The target was ribonuclease Z from Flavobacteriales.

Target sequence: MKVDQKGHTTIIKDTQNNVEAFVGKITNEYHAFQGQNLILDMSHDKSLSNKDLVHFKELAKTHKKAKKSMIIVSDAVDFDKVPNYLNVVPSVLEAHDMIEMDEIERDLGF

Starting minibinder sequence: MKKPKILKILKITKPDGKKHLLYVLVPLGVDVKDKNYRFYVVSPRAAKEGNLRPKKQIIIPKDKVKIEELGEIEVEVQ

A model of the two together, with the target as the first chain:
Amino acid sequence: MKVDQKGHTTIIKDTQNNVEAFVGKITNEYHAFQGQNLILDMSHDKSLSNKDLVHFKELAKTHKKAKKSMIIVSDAVDFDKVPNYLNVVPSVLEAHDMIEMDEIERDLGF
Amino acid sequence: MKKPKILKILKITKPDGKKHLLYVLVPLGVDVKDKNYRFYVVSPRAAKEGNLRPKKQIIIPKDKVKIEELGEIEVEVQ
């Protein structure tokens, strides 16, 4: 996996087309990421399916408790069937936009 | 044809005096009995580029904020 950091946002890109291993690595090192907004870039995996998204469930739950955003990047899934505990967008640019709006909402405090 | 969309620029003031700017797609039906504003907000970058796709609903209790309208941006759809 490839890690890039800009400000309070960390972009972690899957390079092995293995969502379970990708989530496992992030989970094992989670203390390093818990204070960051996360963009989890799955765009290299062109065969990623909606069923594969289940692997993100516990990580999403944990990161929500940390009060930081977690956005998944993929254009291979059916967006209408994404579980409501996840945010999936088709590009890193849209992921940054979603994070900006999440931070506005958190700053409002409601 | 296409109808242009309007983004309103709102300044939200919280009880503690903190202020936030929101770029809000015009709310086309406001229920006066609703205790909350329900705004569709876009990022400042998306607003400047006319890209309305990345939007988020933000729900704000009406009795917890003051709202000042600062202006509008007309945005072409798509």
């Amino acid at each position: 996996m490839k890690v890039d950091q800009k400000g309070h946002t960390t972009i972690i890109k899957d390079t092995q087309n293995n969502v379970e291993a990708f989530v496992g690595k992030i989970t094992n090192e989670y203390h390093a990421f818990q204070g960051q907004n996360l963009i989890l870039d799955m765009s290299h995996d062109k065969s990623l399916s909606n069923k594969d998204l289940v692997h993100f469930k516990e990580l999403a739950k944990t990161h929500k408790k940390a009060k930081k955003s977690m956005i998944i990047v993929s254009d291979a899934v059916d967006f209408d069937k994404v579980p409501n505990y996840l945010n999936v967008v088709p590009s890193v640019l849209e992921a940054h936009d979603m994070i900006e709006m999440d931070e506005i909402e958190r700053d409002l405090g409601f | 044809m296409k109808k242009p969309k309007i983004l309103k620029i709102l300044k939200i003031t919280k009880p503690d005096g903190k202020k936030h700017l929101l770029y809000v797609l015009v709310p086309l039906g406001v229920d006066v009995k609703d205790k909350n504003y329900r705004f569709y907000v876009v990022s400042p970058r998306a607003a400047k580029e006319g890209n309305l796709r990345p939007k988020k609903q933000i729900i704000i209790p009406k009795d917890k904020v003051k709202i000042e309208e600062l202006g509008e941006i007309e945005v072409e759809v798509q």

Nothing here was measured in a laboratory; all structures and binding effects were computational predictions.

The first candidate carried I59R in the binder's fourth strand, where isoleucine had only grazed the target's Phe110. The modelled interaction got stronger. Arg59 lay against target residues Phe110 and Glu105, forming both a salt bridge and a backbone hydrogen bond with the glutamate. Elsewhere, binder Lys14 gained a salt bridge to target Asp107 but lost its hydrogen bond to the Leu108 backbone. Arginine probably suited this site because its flat, positive tip can pair with an acid beside an aromatic ring. This candidate became the parent sequence.

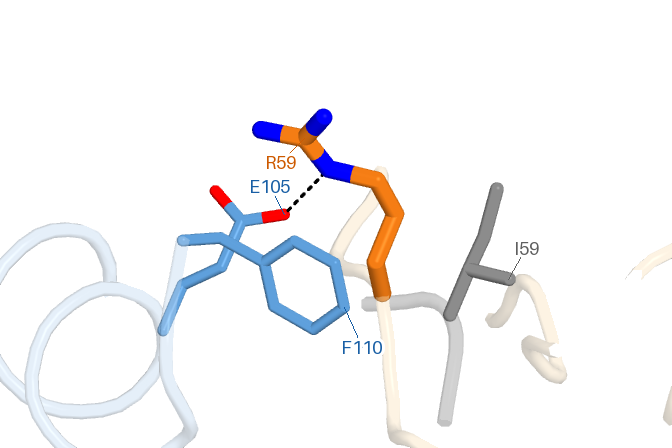
I59R beside target Glu105 and Phe110, with the old side chain gray, the new one orange and target residues blue. Each close-up shows one of several predicted models, with close polar atoms joined by dashes; the text follows the consensus of the predictions, so the two can differ.

Next, V41G was combined with R59N. Val41, in the binder's third strand, had rested on target Met101, while Arg59 had engaged Glu105 and Phe110. The predicted interaction became far weaker. No reliable bound arrangement emerged, so new contacts could not be assigned. Glycine offers no side chain for packing and asparagine is short and uncharged, so either replacement could have been responsible.

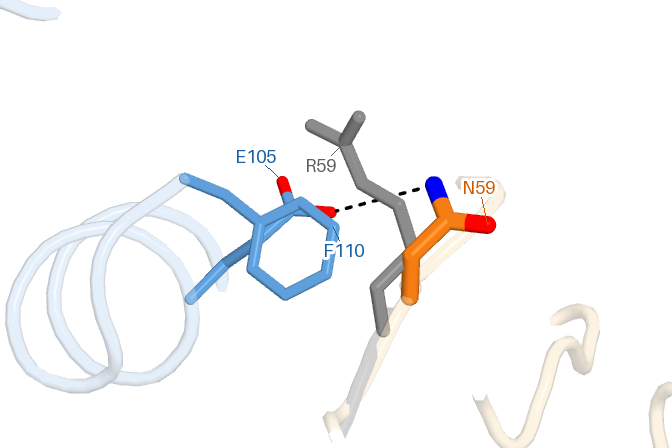
R59N with the target's Glu105 and Phe110.

R53A and R59Q replaced the binder's loop arginine, which had formed a salt bridge with target Glu94, and the strand arginine paired with target Glu105. This weakened the modelled interaction sharply, and the binder could not be placed with confidence. Removing positive charge opposite an acidic helix was a plausible cause, although the individual effects could not be separated.

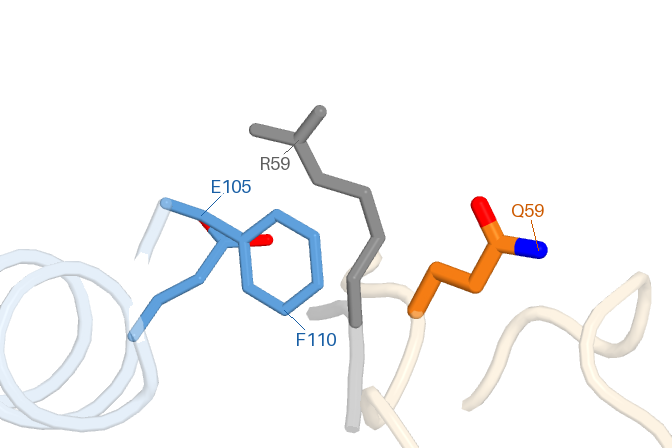
R59Q, overlaid on the parent's pose, near target Glu105 and Phe110.

Another candidate paired A46L with P54T. Ala46, in the binder's helix, had made no lasting contact, whereas Pro54, in a loop, had touched target Glu94, Asp97 and Met98. The result was a stronger computed interaction. Leu46 reached Asp97, and Thr54 hydrogen-bonded to Glu94 while packing against it and Met98. Binder Asn51 also gained a hydrogen bond to Glu94. The added bulk, the new hydroxyl or both may have helped, and both replacements entered the parent sequence.

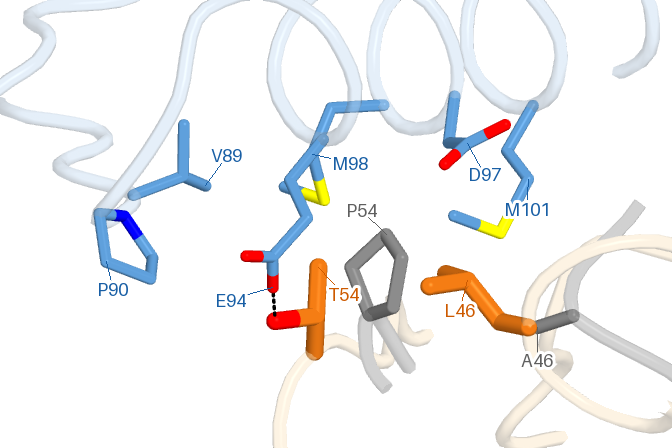
P54T and A46L among target Val89, Pro90, Glu94, Asp97, Met98 and Met101.

N51G and K56R were then tried together. The binder's loop residue Asn51 had hydrogen-bonded to target Glu94, and Lys56, in the fourth strand, had lain along Met98 and Met101 while forming a salt bridge with Asp102. The modelled interaction was much weaker, with no trustworthy pose to inspect. Glycine may have loosened the loop, or arginine's broader tip may have fitted poorly despite keeping the charge.

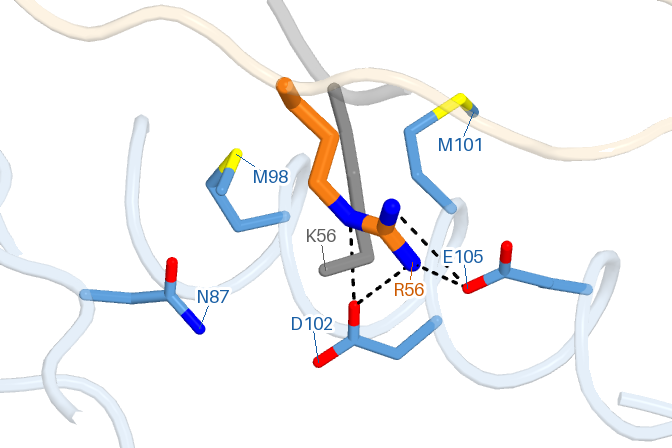
K56R with target Asn87, Met98, Met101, Asp102 and Glu105.

T54I changed only the binder's loop threonine, which had hydrogen-bonded to target Glu94 and touched Met98. The predicted interaction weakened. Ile54 packed against target Val89 and Glu94, but the hydrogen bonds to Glu94 from binder positions 54 and 51 disappeared, and Leu46 shifted from Asp97 to Glu94. Both threonine and isoleucine branch near the backbone, so the comparison suggested that the hydroxyl mattered here.

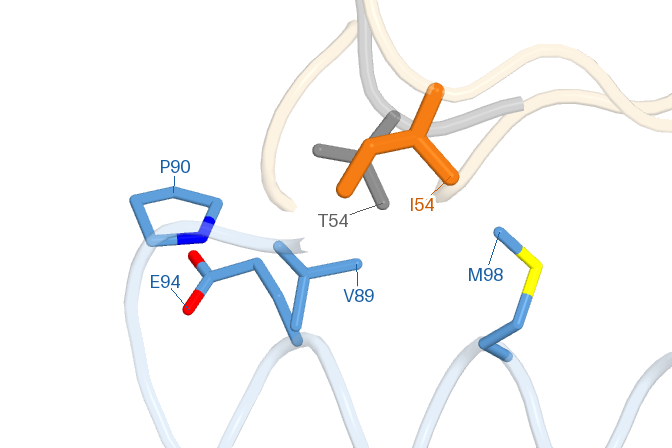
T54I near target Val89, Pro90, Glu94 and Met98.

R59K exchanged one positive residue for another where the binder's arginine had held target Glu105 and Phe110. The modelled interaction grew far weaker. Lys59 kept the backbone hydrogen bond but neither the salt bridge nor the ring contact, and binder Lys56 paired with Glu105 instead. Charge alone therefore seemed insufficient; arginine's longer reach and flat guanidinium group probably let it serve both partners at once.

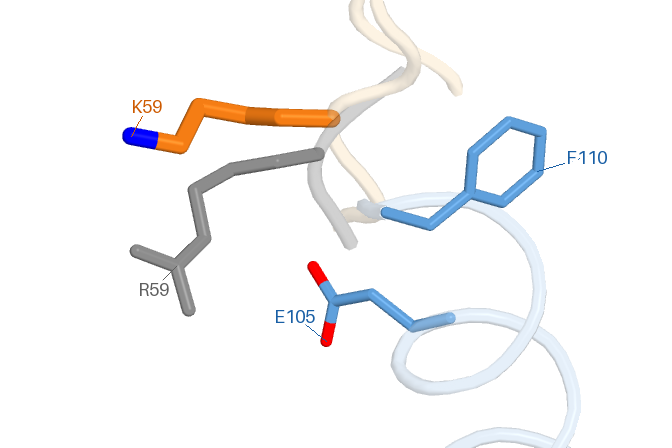
R59K beside the target's Glu105 and Phe110.

The next replacements were R45Y and K55M. In the binder's helix, Arg45 had leaned on target Leu93 and formed a salt bridge with Asp97, while the loop residue Lys55 had only brushed Met98. A large loss of predicted interaction strength followed, and the binding geometry was uncertain. Tyrosine's inability to keep the salt bridge was a likely explanation, but K55M could also have contributed.

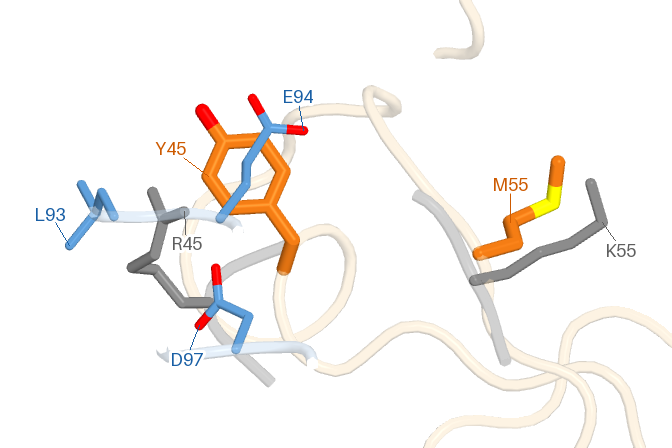
R45Y and K55M, overlaid on the parent's pose, with target Leu93, Glu94 and Asp97.

N36H was tested with R59Q. Binder Asn36, in the third strand, had shared target Phe110 with Arg59, which had also paired with Glu105. The computed interaction came out much weaker. Both new residues still touched Phe110, and Gln59 retained the backbone hydrogen bond, but the salt bridge to Glu105 passed to binder Lys56. The resemblance to R59K pointed toward the missing arginine, without excluding an effect of His36.

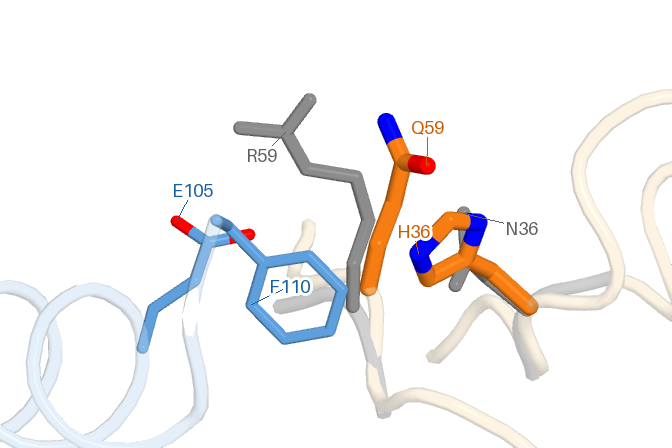
R59Q and N36H with target Glu105 and Phe110.

N51R and I58M altered the binder's loop asparagine, a hydrogen-bond partner of target Glu94, and a fourth-strand isoleucine that had rested on target Glu105. The modelled interaction weakened greatly. Met58 spread across Met101, Ile104 and Glu105, but Arg51 found no stable partner, binder Asn36 left Phe110, and Leu46 moved from Asp97 to Glu94. Wider packing at one position apparently did not offset the disruption elsewhere.

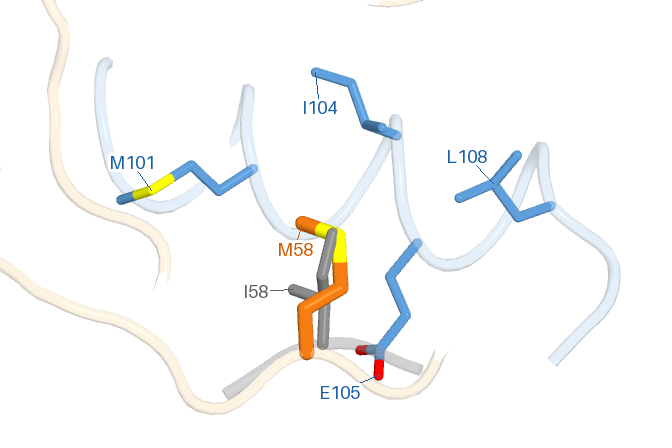
I58M among target Met101, Ile104, Glu105 and Leu108.

In the candidate carrying L46I and P61I, the original helix leucine had touched target Asp97, and the fourth-strand proline had sat against target Leu108 and Phe110. Predicted binding was far weaker, and no dependable pose was found. Isoleucine suits helices less well than leucine and lacks proline's backbone constraint, so a change of local shape at either site was possible.

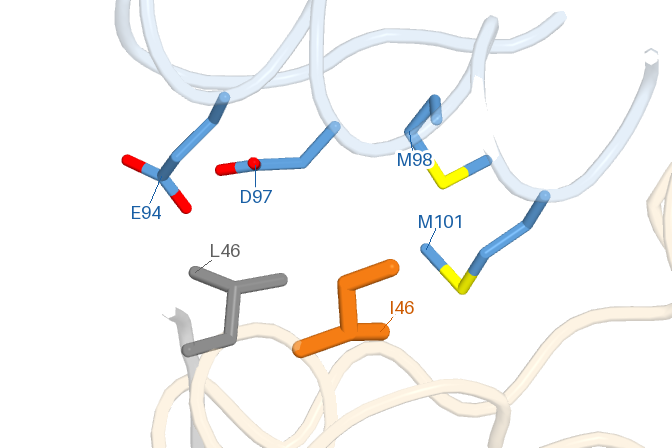
L46I, overlaid on the parent's pose, near target Glu94, Asp97, Met98 and Met101.

V26E and P44E placed glutamates in the binder's second strand and its helix. Neither old residue had a persistent target contact in the parent sequence. The modelled interaction got stronger. The glutamates made no persistent contacts either, so contacts did not explain the gain, though an effect on the binder's own fold was conceivable. Both replacements were carried into the parent sequence.

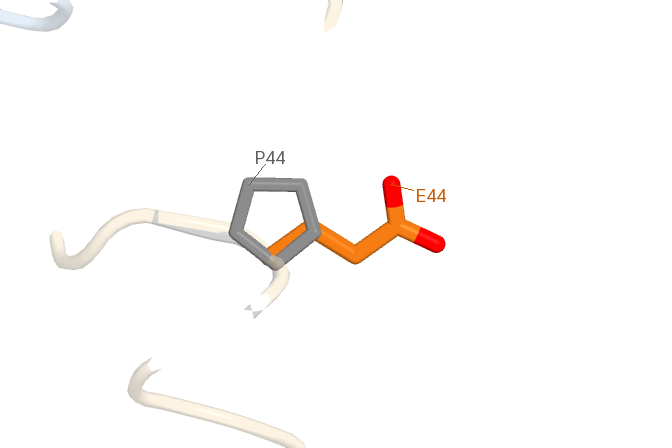
P44E, with no target residue close enough to be drawn.

V41I was then combined with I58M, at binder strand positions that had packed against target Met101 and Glu105, respectively. The pair made the predicted interaction much weaker. Ile41 lost Met101, while Met58 again covered Met101, Ile104 and Glu105. The binder's second strand lost packing against Ile104 and Asp107, and its Glu44 approached the like-charged target Glu100, although Arg45 gained a salt bridge there. The new side chains may have shifted how the target helix sat, but neither was tested alone.

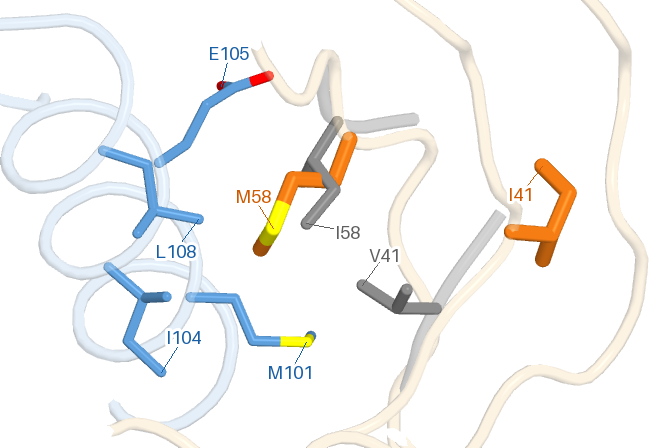
I58M and V41I with target Met101, Ile104, Glu105 and Leu108.

K18R and R59H came next. Lys18, in the binder's second strand, had packed against target Asp107 and formed a salt bridge with it; Arg59 had engaged Glu105 and Phe110. The modelled interaction became weaker. Arg18 kept its salt bridge, while His59 retained the ring contact and backbone hydrogen bond but traded its salt bridge for a hydrogen bond. Histidine's flat, polar ring may have stood in partly for arginine, though K18R complicated that reading.

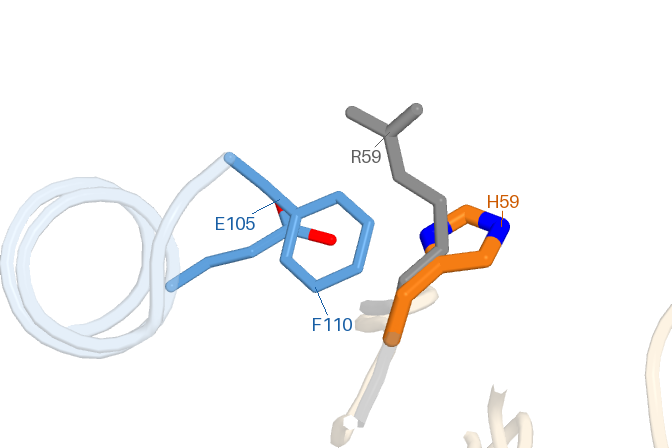
R59H beside target Glu105 and Phe110.

K19T and H20Y changed neighbours in the binder's second strand. Lys19 had no regular target partner, whereas His20 had touched Ile104 and hydrogen-bonded to Asp107. The computed interaction stayed about the same. Tyr20 preserved those contacts and reached target Leu108, Thr19 remained uninvolved, and binder Lys18 stopped packing against Asp107. The gain and loss may have cancelled, and the parent sequence was retained.

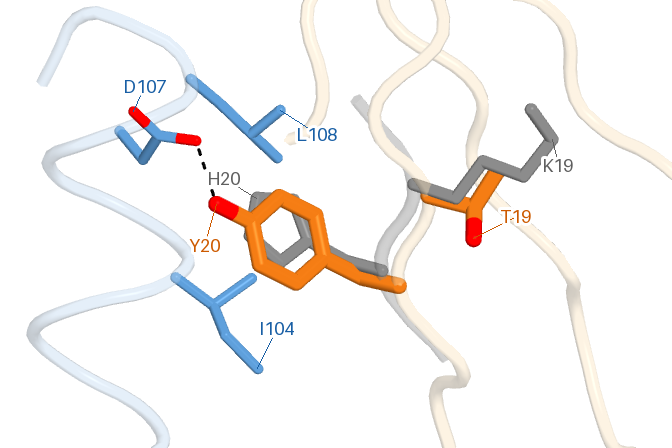
H20Y and K19T near target Ile104, Asp107 and Leu108.

H20Y was also examined alone, replacing the binder histidine that had met target Ile104 and Asp107. Predicted strength was essentially unchanged. Again the tyrosine kept the hydrogen bond and added Leu108 while Lys18 lost packing, which tied that exchange to H20Y itself. Either polar ring seemed adequate, and the replacement was not adopted.

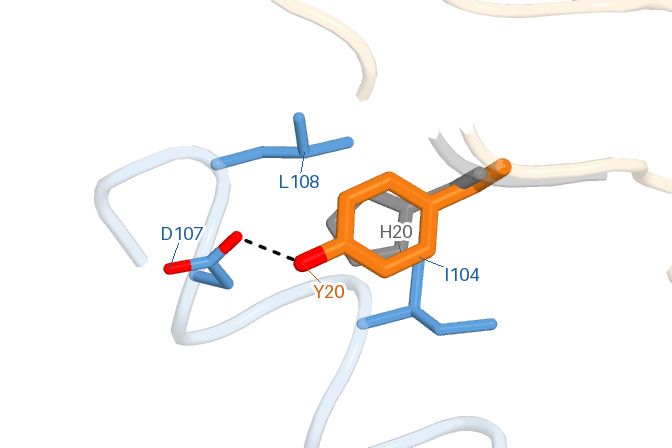
H20Y with the target's Ile104, Asp107 and Leu108.

A further candidate joined H20Y to Y40L. Binder His20 had contacted target Ile104 and Asp107, while Tyr40, in the third strand, had made no sustained contact. The modelled interaction held roughly level. Tyr20 behaved as before and Leu40 stayed out of the interface, suggesting some tolerance at position 40. The parent sequence remained in place.

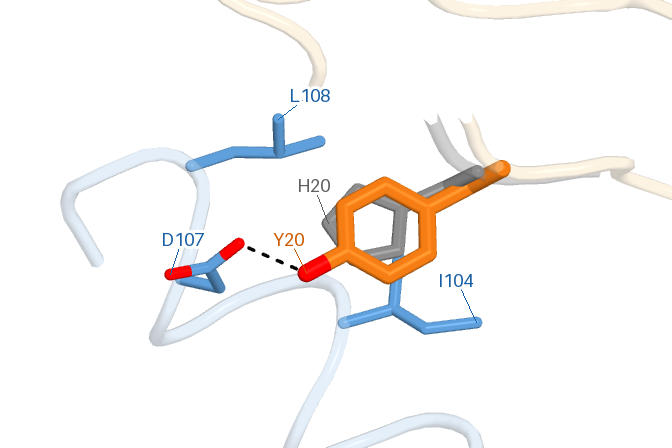
H20Y alongside target Ile104, Asp107 and Leu108.

K5R altered a lysine in the binder's first strand that had no consistent contact with the target. There was no appreciable change in the predicted interaction, and the replacement was not kept. Arg5 also found no partner, so preserving the charge outside the interface probably left little to change.

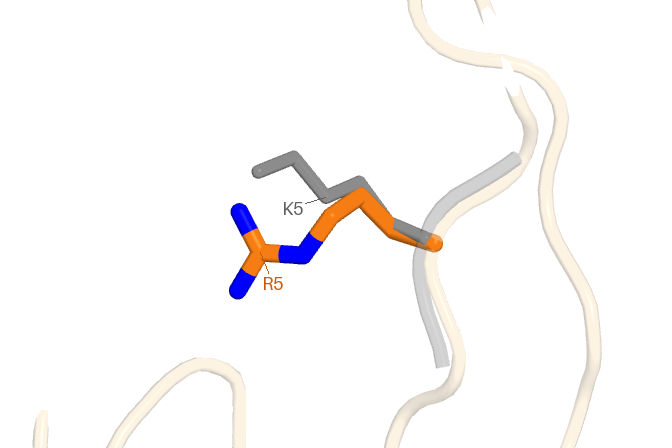
K5R, with no target residue near enough to show.

V42L was paired with P61A. The binder's loop residue Val42 had made only glancing contact with target Met101, and Pro61 had rested against Leu108 and Phe110. The modelled interaction got much weaker. Leu42 still hardly reached Met101, Ala61 kept only Phe110, and binder Leu22 lost target Ile104. Losing proline's ring may have cost both packing and rigidity, although the larger Leu42 could also have disturbed the fit.

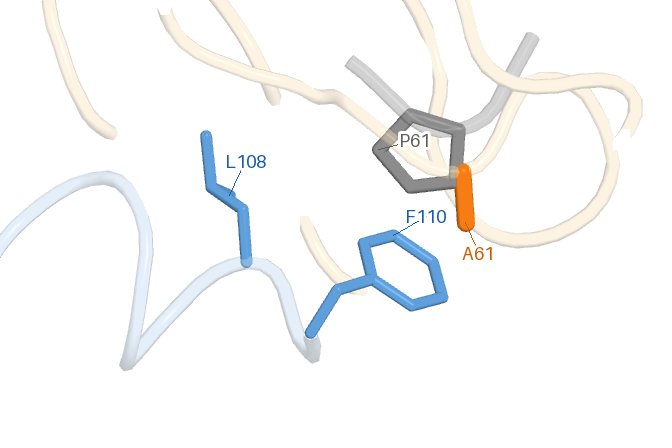
P61A beside target Leu108 and Phe110.

The best design overall carried V26E, P44E, A46L, P54T and I59R. Its interface was predicted with confidence, and its modelled interaction was far stronger than that of the starting minibinder.

Final sequence: MKKPKILKILKITKPDGKKHLLYVLEPLGVDVKDKNYRFYVVSERLAKEGNLRTKKQIRIPKDKVKIEELGEIEVEVQ

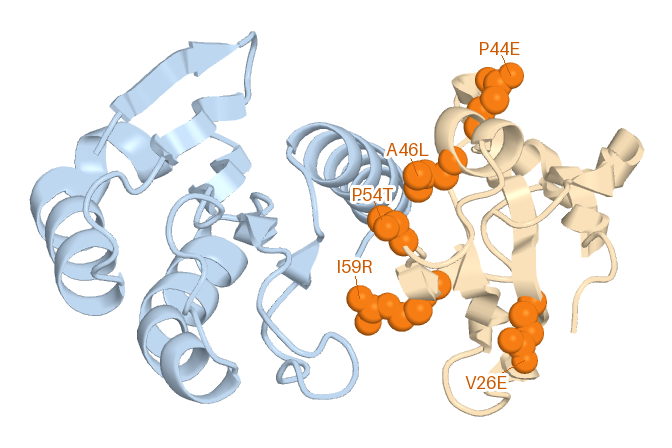
The whole final complex, with the target pale blue, the binder pale orange and side chains that differ from the start as orange spheres.

Taken together, the predictions favored a binder that met the target's acidic helix with positive or hydrogen-bonding groups while covering the nonpolar residues between the acids. The clearest preference was for arginine at binder position 59, spanning target Glu105 and Phe110. Target Glu94 was served by hydrogen bonds from binder Thr54 and Asn51, with threonine preferred to isoleucine. Binder Ser43, Arg45 and Leu46 surrounded target Asp97, binder Lys56 paired with Asp102, and binder Lys14 and Lys18 paired with Asp107. Position 20 accepted either histidine or tyrosine.

Nonpolar coverage came from binder Val41 on target Met101, Leu22 on Ile104, Ile12 on Leu108, and Pro61 on Leu108 and Phe110, with Ile58 lying along Glu105. Support for these residues rested on modelled contacts or paired replacements, and so was less direct. The predictions argued against replacing Arg59, even with lysine, and against removing the hydrogen bonds to Glu94. More tentatively, they disfavored taking positive charge from binder positions 45 and 53 or reshaping the side chains at 41, 46, 56, 58 and 61.